Mutating a minibinder against a phage tail protein

A single tyrosine supplied the only aromatic ring in the binding site of this target, a phage tail protein from an Acholeplasmataceae bacterium. A 67-residue minibinder laid its helix against that tyrosine and paired its first strand with a target strand. All structures and outcomes described here were computed, and none was measured in a laboratory.

Target sequence: MLLWQVKISGAYTDMKTPSTYKIDWEDLDNNSYRSITSGNLIDTVVSKSWTKLQFNYNCLTESELQTILPILANNPLYVKAKNPIFGTEYVEMEMRCSKKSAEMLETGDYTLSFNLVQKKKVSGQ

Starting binder: GITFRLEQEEDEDAEDEDELTFTYIFEIEDDGETTTLEVEAKSPAARRAAEALFLALARAIRRALAQ

Here is the predicted structure of the unmutated complex.
């Protein structure tokens, strides 16, 4: 396993290594605020450390783009990817693609950028 | 030259997965002149169709430029 895999027909398939790979972890809040009386932060974090992955490919062949786009259109996606919040272990995440863009290059190749957002917490997260 | 792009975003106002609508923006830029088409996709089939259309249009543009 290089960087990431996606479950296809019940089996994990290695995906082409992207040109860039970025991980964000975001907390989900419900109306956090500062108390006027005490000045304390009233922190209403509902859940913590939701994973968002950002991928960029600078050059995909048409065949490679044709293969990856239908995979990204699936919801949910089951993904194993390098994610330090789980240490060195590759843990399955249930995700969806929330945003993508592609551009045709003069060579007949393409660029592709997309985001995957975690839909459900992993046990023990 | 000509650039041709596809951008796709989900509707951020949706509250559950059954209500997800995706907006696809097709953009052609030719020597500083930009033409855009915006299409809403309300089903998985519509999303796949929009993405297949991108590839088909890209092929057509490349063939036209090669002549």

Each trial mutated the best binder so far, called the parent sequence, and only improvements were carried forward.

Trial 1. The mutation p.Arg62Lys counted as a loss for predicted binding. On the binder helix, lysine kept arginine's salt bridge to target Glu62 and hydrogen bond to Tyr110, and added a bond to the Gly108 backbone. However, binder Glu51, Leu55 and Ala58 lost contact with target Leu69, Tyr110 and Met104, respectively, suggesting a less snug helix.

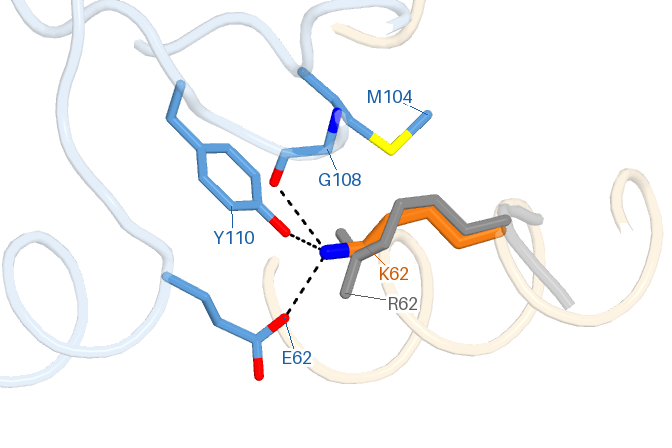
Binder p.Arg62Lys, with the old side chain gray, the new one orange, and target Glu62, Met104, Gly108 and Tyr110 blue. Dashes in these pictures mark polar contacts in a single prediction; the text counts only contacts that most of the models share.

Trial 2. Once p.Glu51Leu was made, the binder was predicted to grip far more loosely than the parent sequence. This helix position still touched target Leu69 but lost its salt bridge to Lys100, and the binder's first strand lost contacts with target Ser98 and Lys99. Hydrophobic contact apparently could not replace the charge pair.

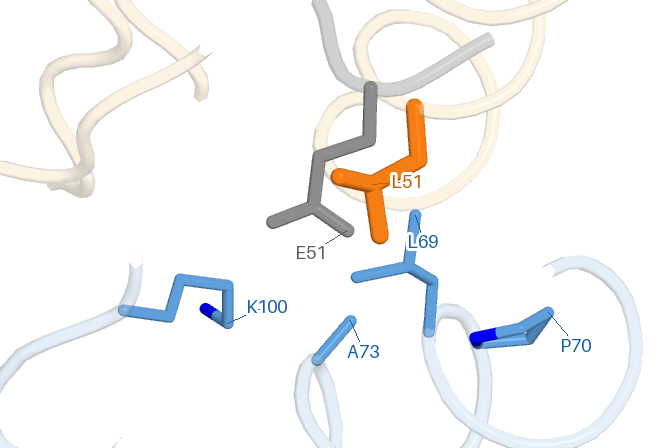
Binder p.Glu51Leu beside target Leu69, Pro70, Ala73 and Lys100.

Trial 3. Modelled binding after p.Glu51Arg moved sharply downward. No reliable pose emerged, so contacts could not be compared, but a positive side chain would plausibly repel target Lys100, which glutamate had attracted.

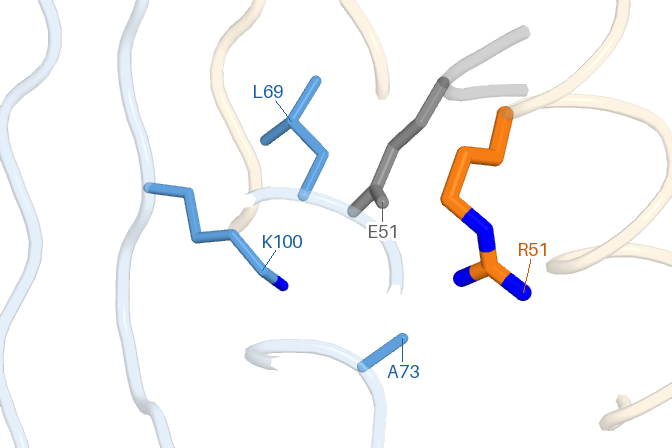
Binder p.Glu51Arg with target Leu69, Ala73 and Lys100.

Trial 4. The mutation p.Phe54Leu was expected to weaken the complex greatly. The phenylalanine had projected from the helix onto target Ala102 and Tyr110, and the mutant could not be placed with confidence. The smaller leucine probably could not match the ring's broad surface.

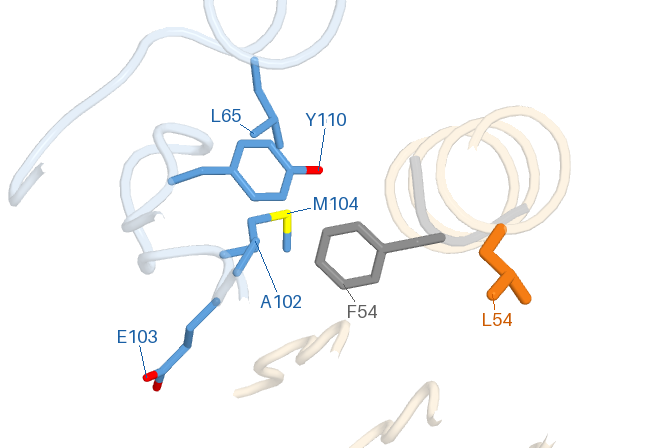
Binder p.Phe54Leu with target Leu65, Ala102, Met104 and Tyr110.

Trial 5. The pair p.Glu17Gln + p.Leu55Thr was a predicted setback for binding. Binder loop residue 17 exchanged a salt bridge to target Lys119 for a hydrogen bond to Asn75. On the helix, Thr55 kept leucine's contact with target Tyr110, touched Glu62 and hydrogen-bonded to Gln66, but left Leu65. Either the lost charge or the reduced hydrophobic surface could have been responsible.

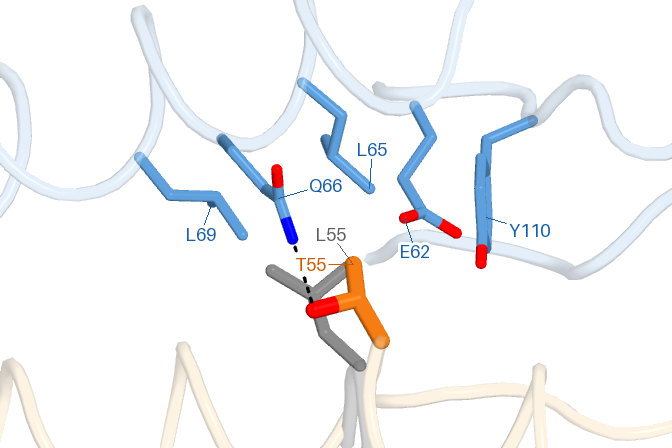
Binder p.Leu55Thr among target Glu62, Leu65, Gln66 and Tyr110.

Trial 6. With p.Glu10Val in place, the predicted grip was about as tight as that of the parent sequence, which was retained. This first-strand position lost its salt bridge to target Arg96 and its backbone hydrogen bond to Ser98, though it still touched the serine. New contacts from binder Glu12 to target Ser98 and binder Leu20 to target Arg96 may have compensated.

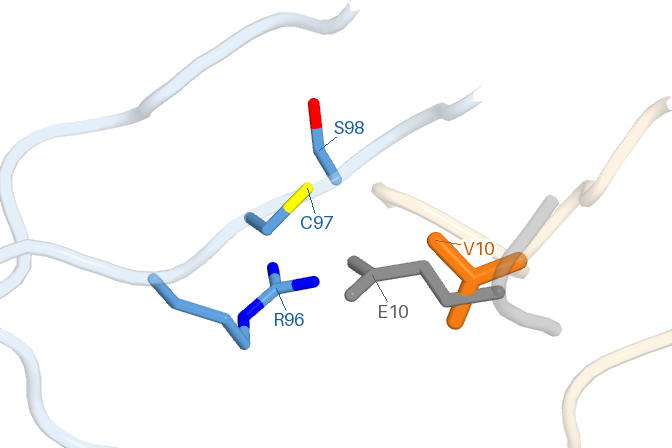
Binder p.Glu10Val beside target Arg96, Cys97 and Ser98.

Trial 7. Computed binding after p.Ala58Met fell steeply. Alanine had tucked its methyl group from the helix against target Met104 and Tyr110. Methionine gave no trustworthy pose, probably because it needed more room than this spot offered.

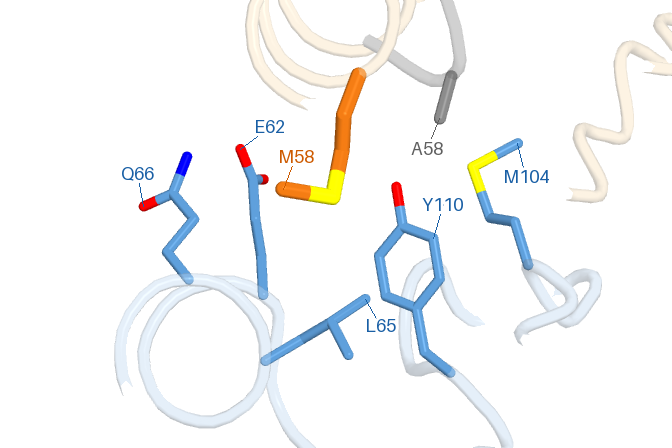
Binder p.Ala58Met with target Leu65, Met104 and Tyr110.

Trial 8. The mutation p.Leu20Phe was expected to weaken the complex. The loop leucine had only grazed target Asn75 and Arg96, and phenylalanine found no lasting partner. Binder Glu10 lost its backbone bond to target Ser98, but that loss had been tolerated in trial 6, so the contacts left the result largely unexplained.

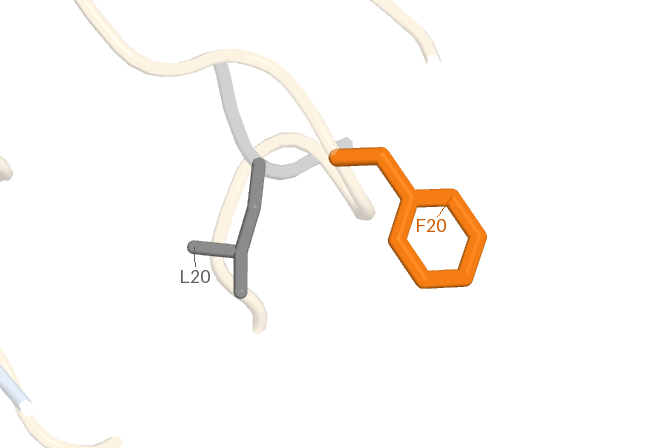
Binder p.Leu20Phe, with the old binder laid onto the new pose and no target residue near enough to draw.

Trial 9. The mutation p.Gln8Phe counted as a heavy loss for predicted binding. Phenylalanine preserved the first strand's backbone pairing with target Lys100 and lay against Ser98, Lys99 and Lys100, but could not make glutamine's side-chain hydrogen bonds to Lys100. Binder Glu9 also lost its salt bridge to target Lys99. This polar patch seemed poorly suited to a bulky ring.

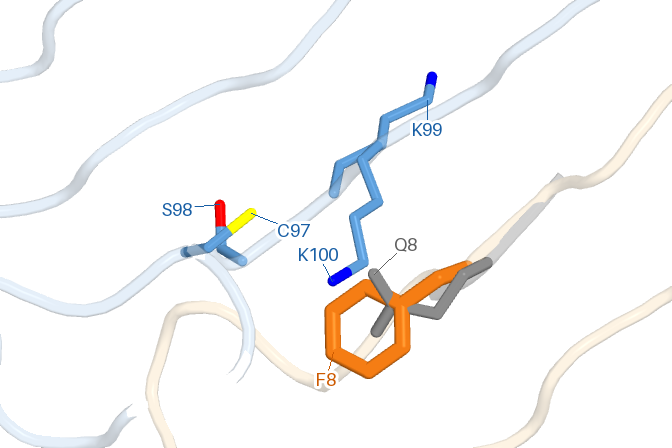
Binder p.Gln8Phe beside target Ser98, Lys99 and Lys100.

Trial 10. Once p.Glu51Asp was made, the binder was predicted to grip more tightly, and it became the parent sequence. Aspartate kept both the salt bridge to target Lys100 and the contact with Leu69. Binder Tyr24 and Glu17 gained hydrogen bonds to target Lys100 and Asn75, respectively, and binder Leu20 settled against target Arg96. Together with trials 2 and 3, this suggested that the position needed a negative charge, and that a shorter side chain let other residues approach.

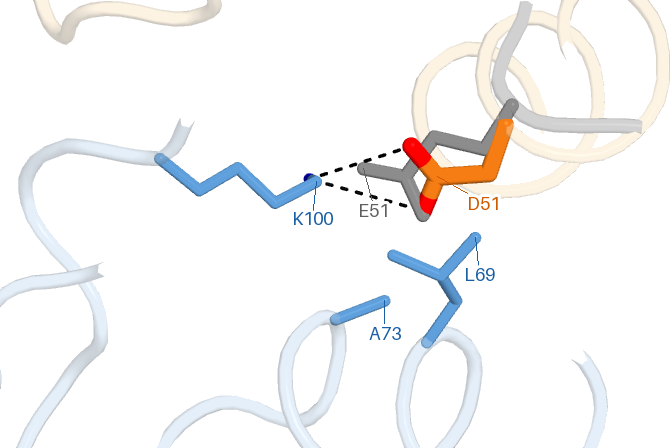
Binder p.Glu51Asp beside target Leu69, Ala73 and Lys100.

Trial 11. Modelled binding after p.Phe22Tyr moved upward, and the mutation was kept. On the second strand, phenylalanine had merely brushed target Cys97 and Ser98, whereas tyrosine hydrogen-bonded to the Cys97 backbone. The added hydroxyl probably helped, although binder Glu10 also gained packing against target Arg96, while binder Glu17 lost its bond to target Asn75.

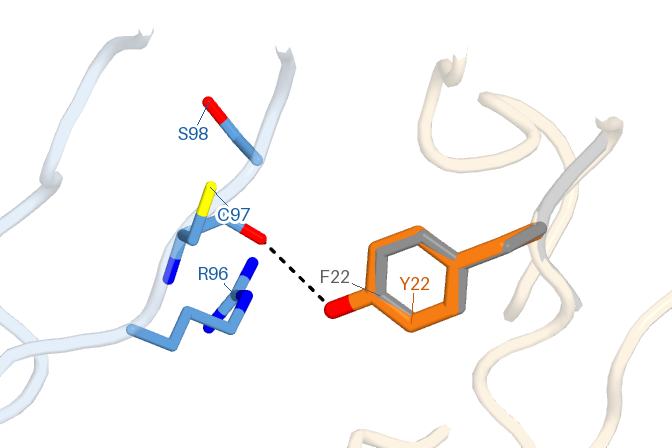
Binder p.Phe22Tyr beside target Arg96, Cys97 and Ser98.

Trial 12. The mutation p.Ala58Asn was expected to weaken the complex severely. Asparagine kept alanine's contact with target Met104 but lost Tyr110, and binder Tyr22, Phe54 and Ile61 lost contacts too. New hydrogen bonds from binder Glu17 and Arg47 did not compensate. As with methionine, extra bulk probably disturbed the seating of the helix.

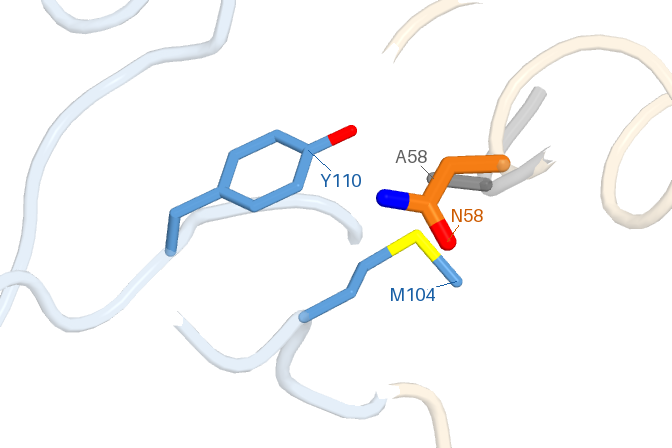
Binder p.Ala58Asn beside target Met104 and Tyr110.

Trial 13. The pair p.Leu6Met + p.Ile28Leu was a predicted win for binding and entered the parent sequence. Binder Met6 kept the first strand's backbone hydrogen bond to target Ala102, while residue 28, on the second strand, had no persistent target contact before or after. The contacts did not explain the gain, and neither mutation could be credited alone.

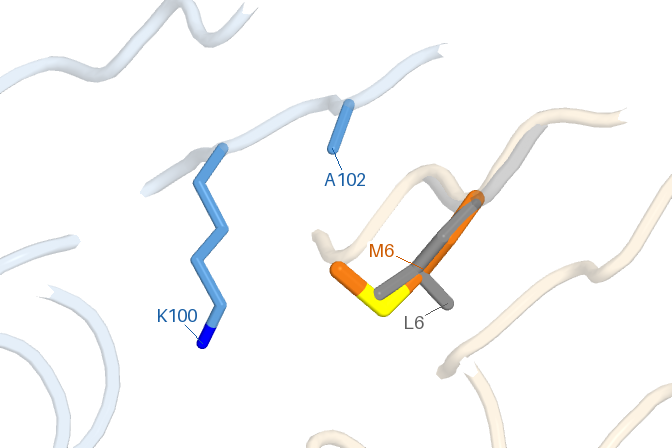
Binder p.Leu6Met beside target Lys100 and Ala102.

Trial 14. With p.Glu10Val + p.Leu55Val in place, the predicted grip was looser than that of the parent sequence. Binder Val10 again lacked the salt bridge to target Arg96 and the backbone bond to Ser98. Binder Val55 touched target Glu62 and Gln66 but no longer reached Leu65 or Tyr110. Trial 6 pointed suspicion at the shortened residue 55, although that trial had used an earlier parent sequence.

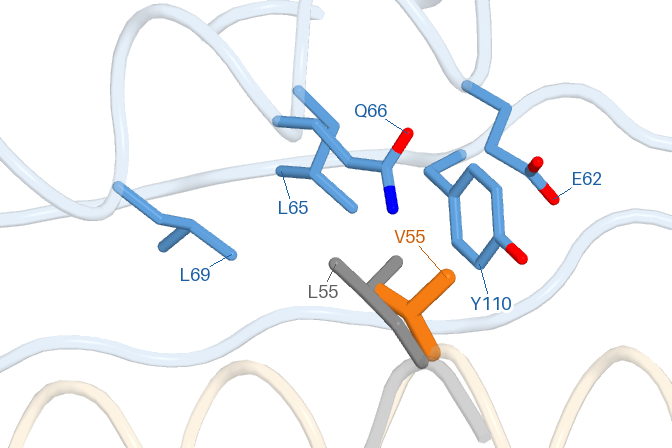
Binder p.Leu55Val among target Glu62, Leu65, Gln66 and Tyr110.

Trial 15. Computed binding after p.Val39Ile + p.Arg62Lys moved neither up nor down appreciably, and the pair was dropped. Residue 39, on the binder's third strand, made no stable target contact in either form. Binder Lys62 kept arginine's partners and added a bond to the target Gly108 backbone, perhaps offsetting packing lost by binder Phe54 and Ala58.

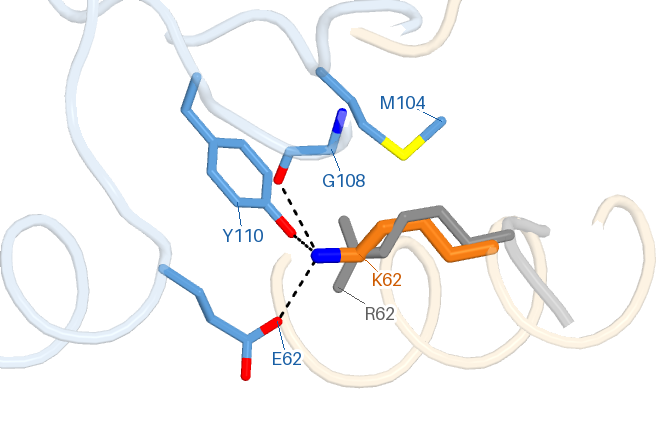
Binder p.Arg62Lys with target Glu62, Met104, Gly108 and Tyr110.

Trial 16. On its own, p.Arg62Lys was expected to leave the complex about as stable, and it was not kept. Lysine again paired with target Glu62 and bonded to Gly108 and Tyr110, while binder Phe54, Leu55 and Ala58 lost some packing. Similar changes had accompanied a decline in trial 1, so the effect seemed to depend on the surrounding sequence in a way the contacts did not reveal.

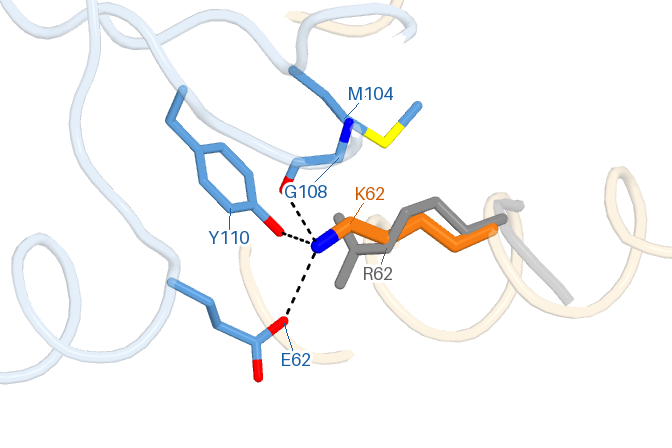
Binder p.Arg62Lys among target Glu62, Met104, Gly108 and Tyr110.

Trial 17. The mutation p.Ile61Val counted as a loss for predicted binding. This helix position still rested on target Met104, while binder Phe54 lost contact with target Glu103 and binder Met6 gained contact with target Lys100. Valine, one carbon smaller, may have covered the target methionine less fully.

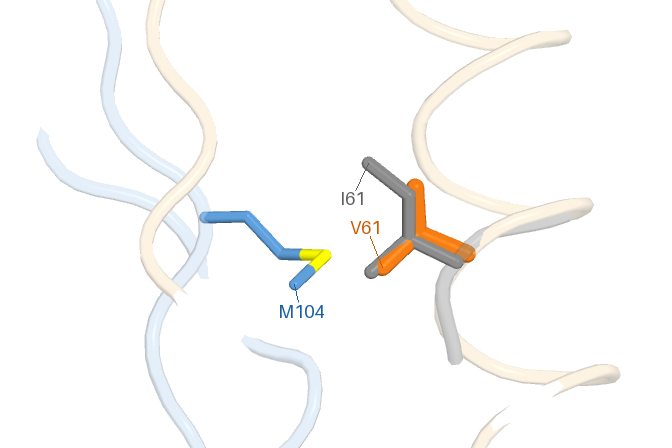
Binder p.Ile61Val beside target Met104.

Trial 18. Once p.Ala58Leu was made, the binder was predicted to grip far more loosely. Leucine still met target Met104 and Tyr110, but binder Gln8 and Tyr24 lost hydrogen bonds to target Lys100, and binder Asp51 left target Leu69. Despite some new contacts elsewhere, the larger side chain probably shifted the binder out of its preferred position.

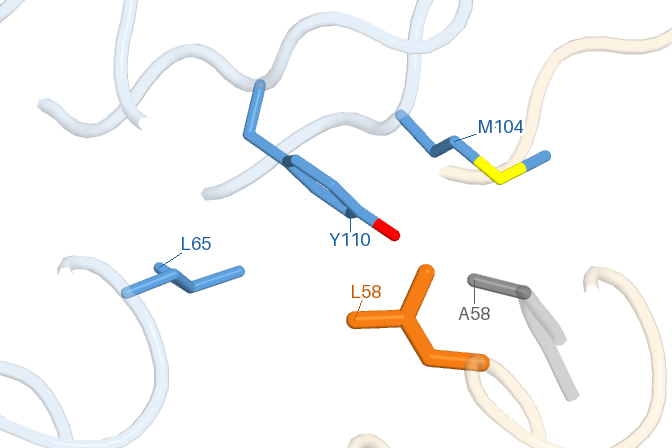
Binder p.Ala58Leu beside target Leu65, Met104 and Tyr110.

The best design carried p.Leu6Met + p.Phe22Tyr + p.Ile28Leu + p.Glu51Asp. Its interface was modelled with confidence, and its predicted binding was far better than that of the starting binder.

Final binder: GITFRMEQEEDEDAEDEDELTYTYIFELEDDGETTTLEVEAKSPAARRAADALFLALARAIRRALAQ

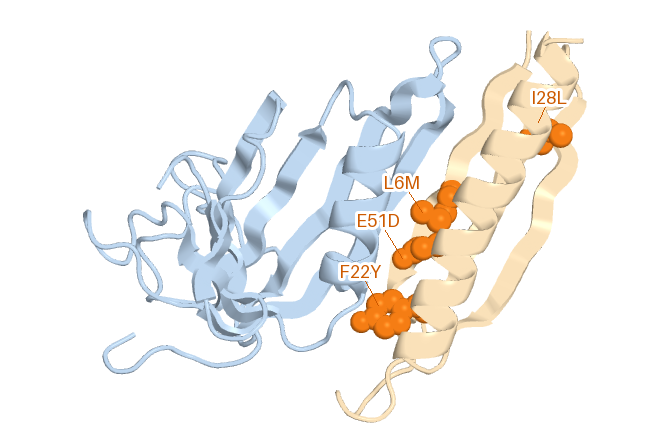
The final complex, with the target pale blue, the binder pale orange and the side chains that differ from the start as orange spheres.

For this target, the predictions favored a binder strand, residues 4 to 10, paired along target Ser98 to Met104, with polar partners around target Lys100: binder Gln8, Tyr24 and an acid at position 51, preferably aspartate. On the helix they favored aromatic Phe54, small Ala58 and full-sized aliphatic Leu55 and Ile61 over the patch formed by target Leu65, Met104 and Tyr110, with binder Arg59 and Arg62 meeting target Glu62. They also preferred binder Tyr22, although its hydrogen bond did not persist in the final model, and Met6 with Leu28 as a pair. The changes most strongly disfavored were enlarging binder residue 58, removing or reversing the charge at 51, trading the ring at 54 for leucine, and putting phenylalanine at 8.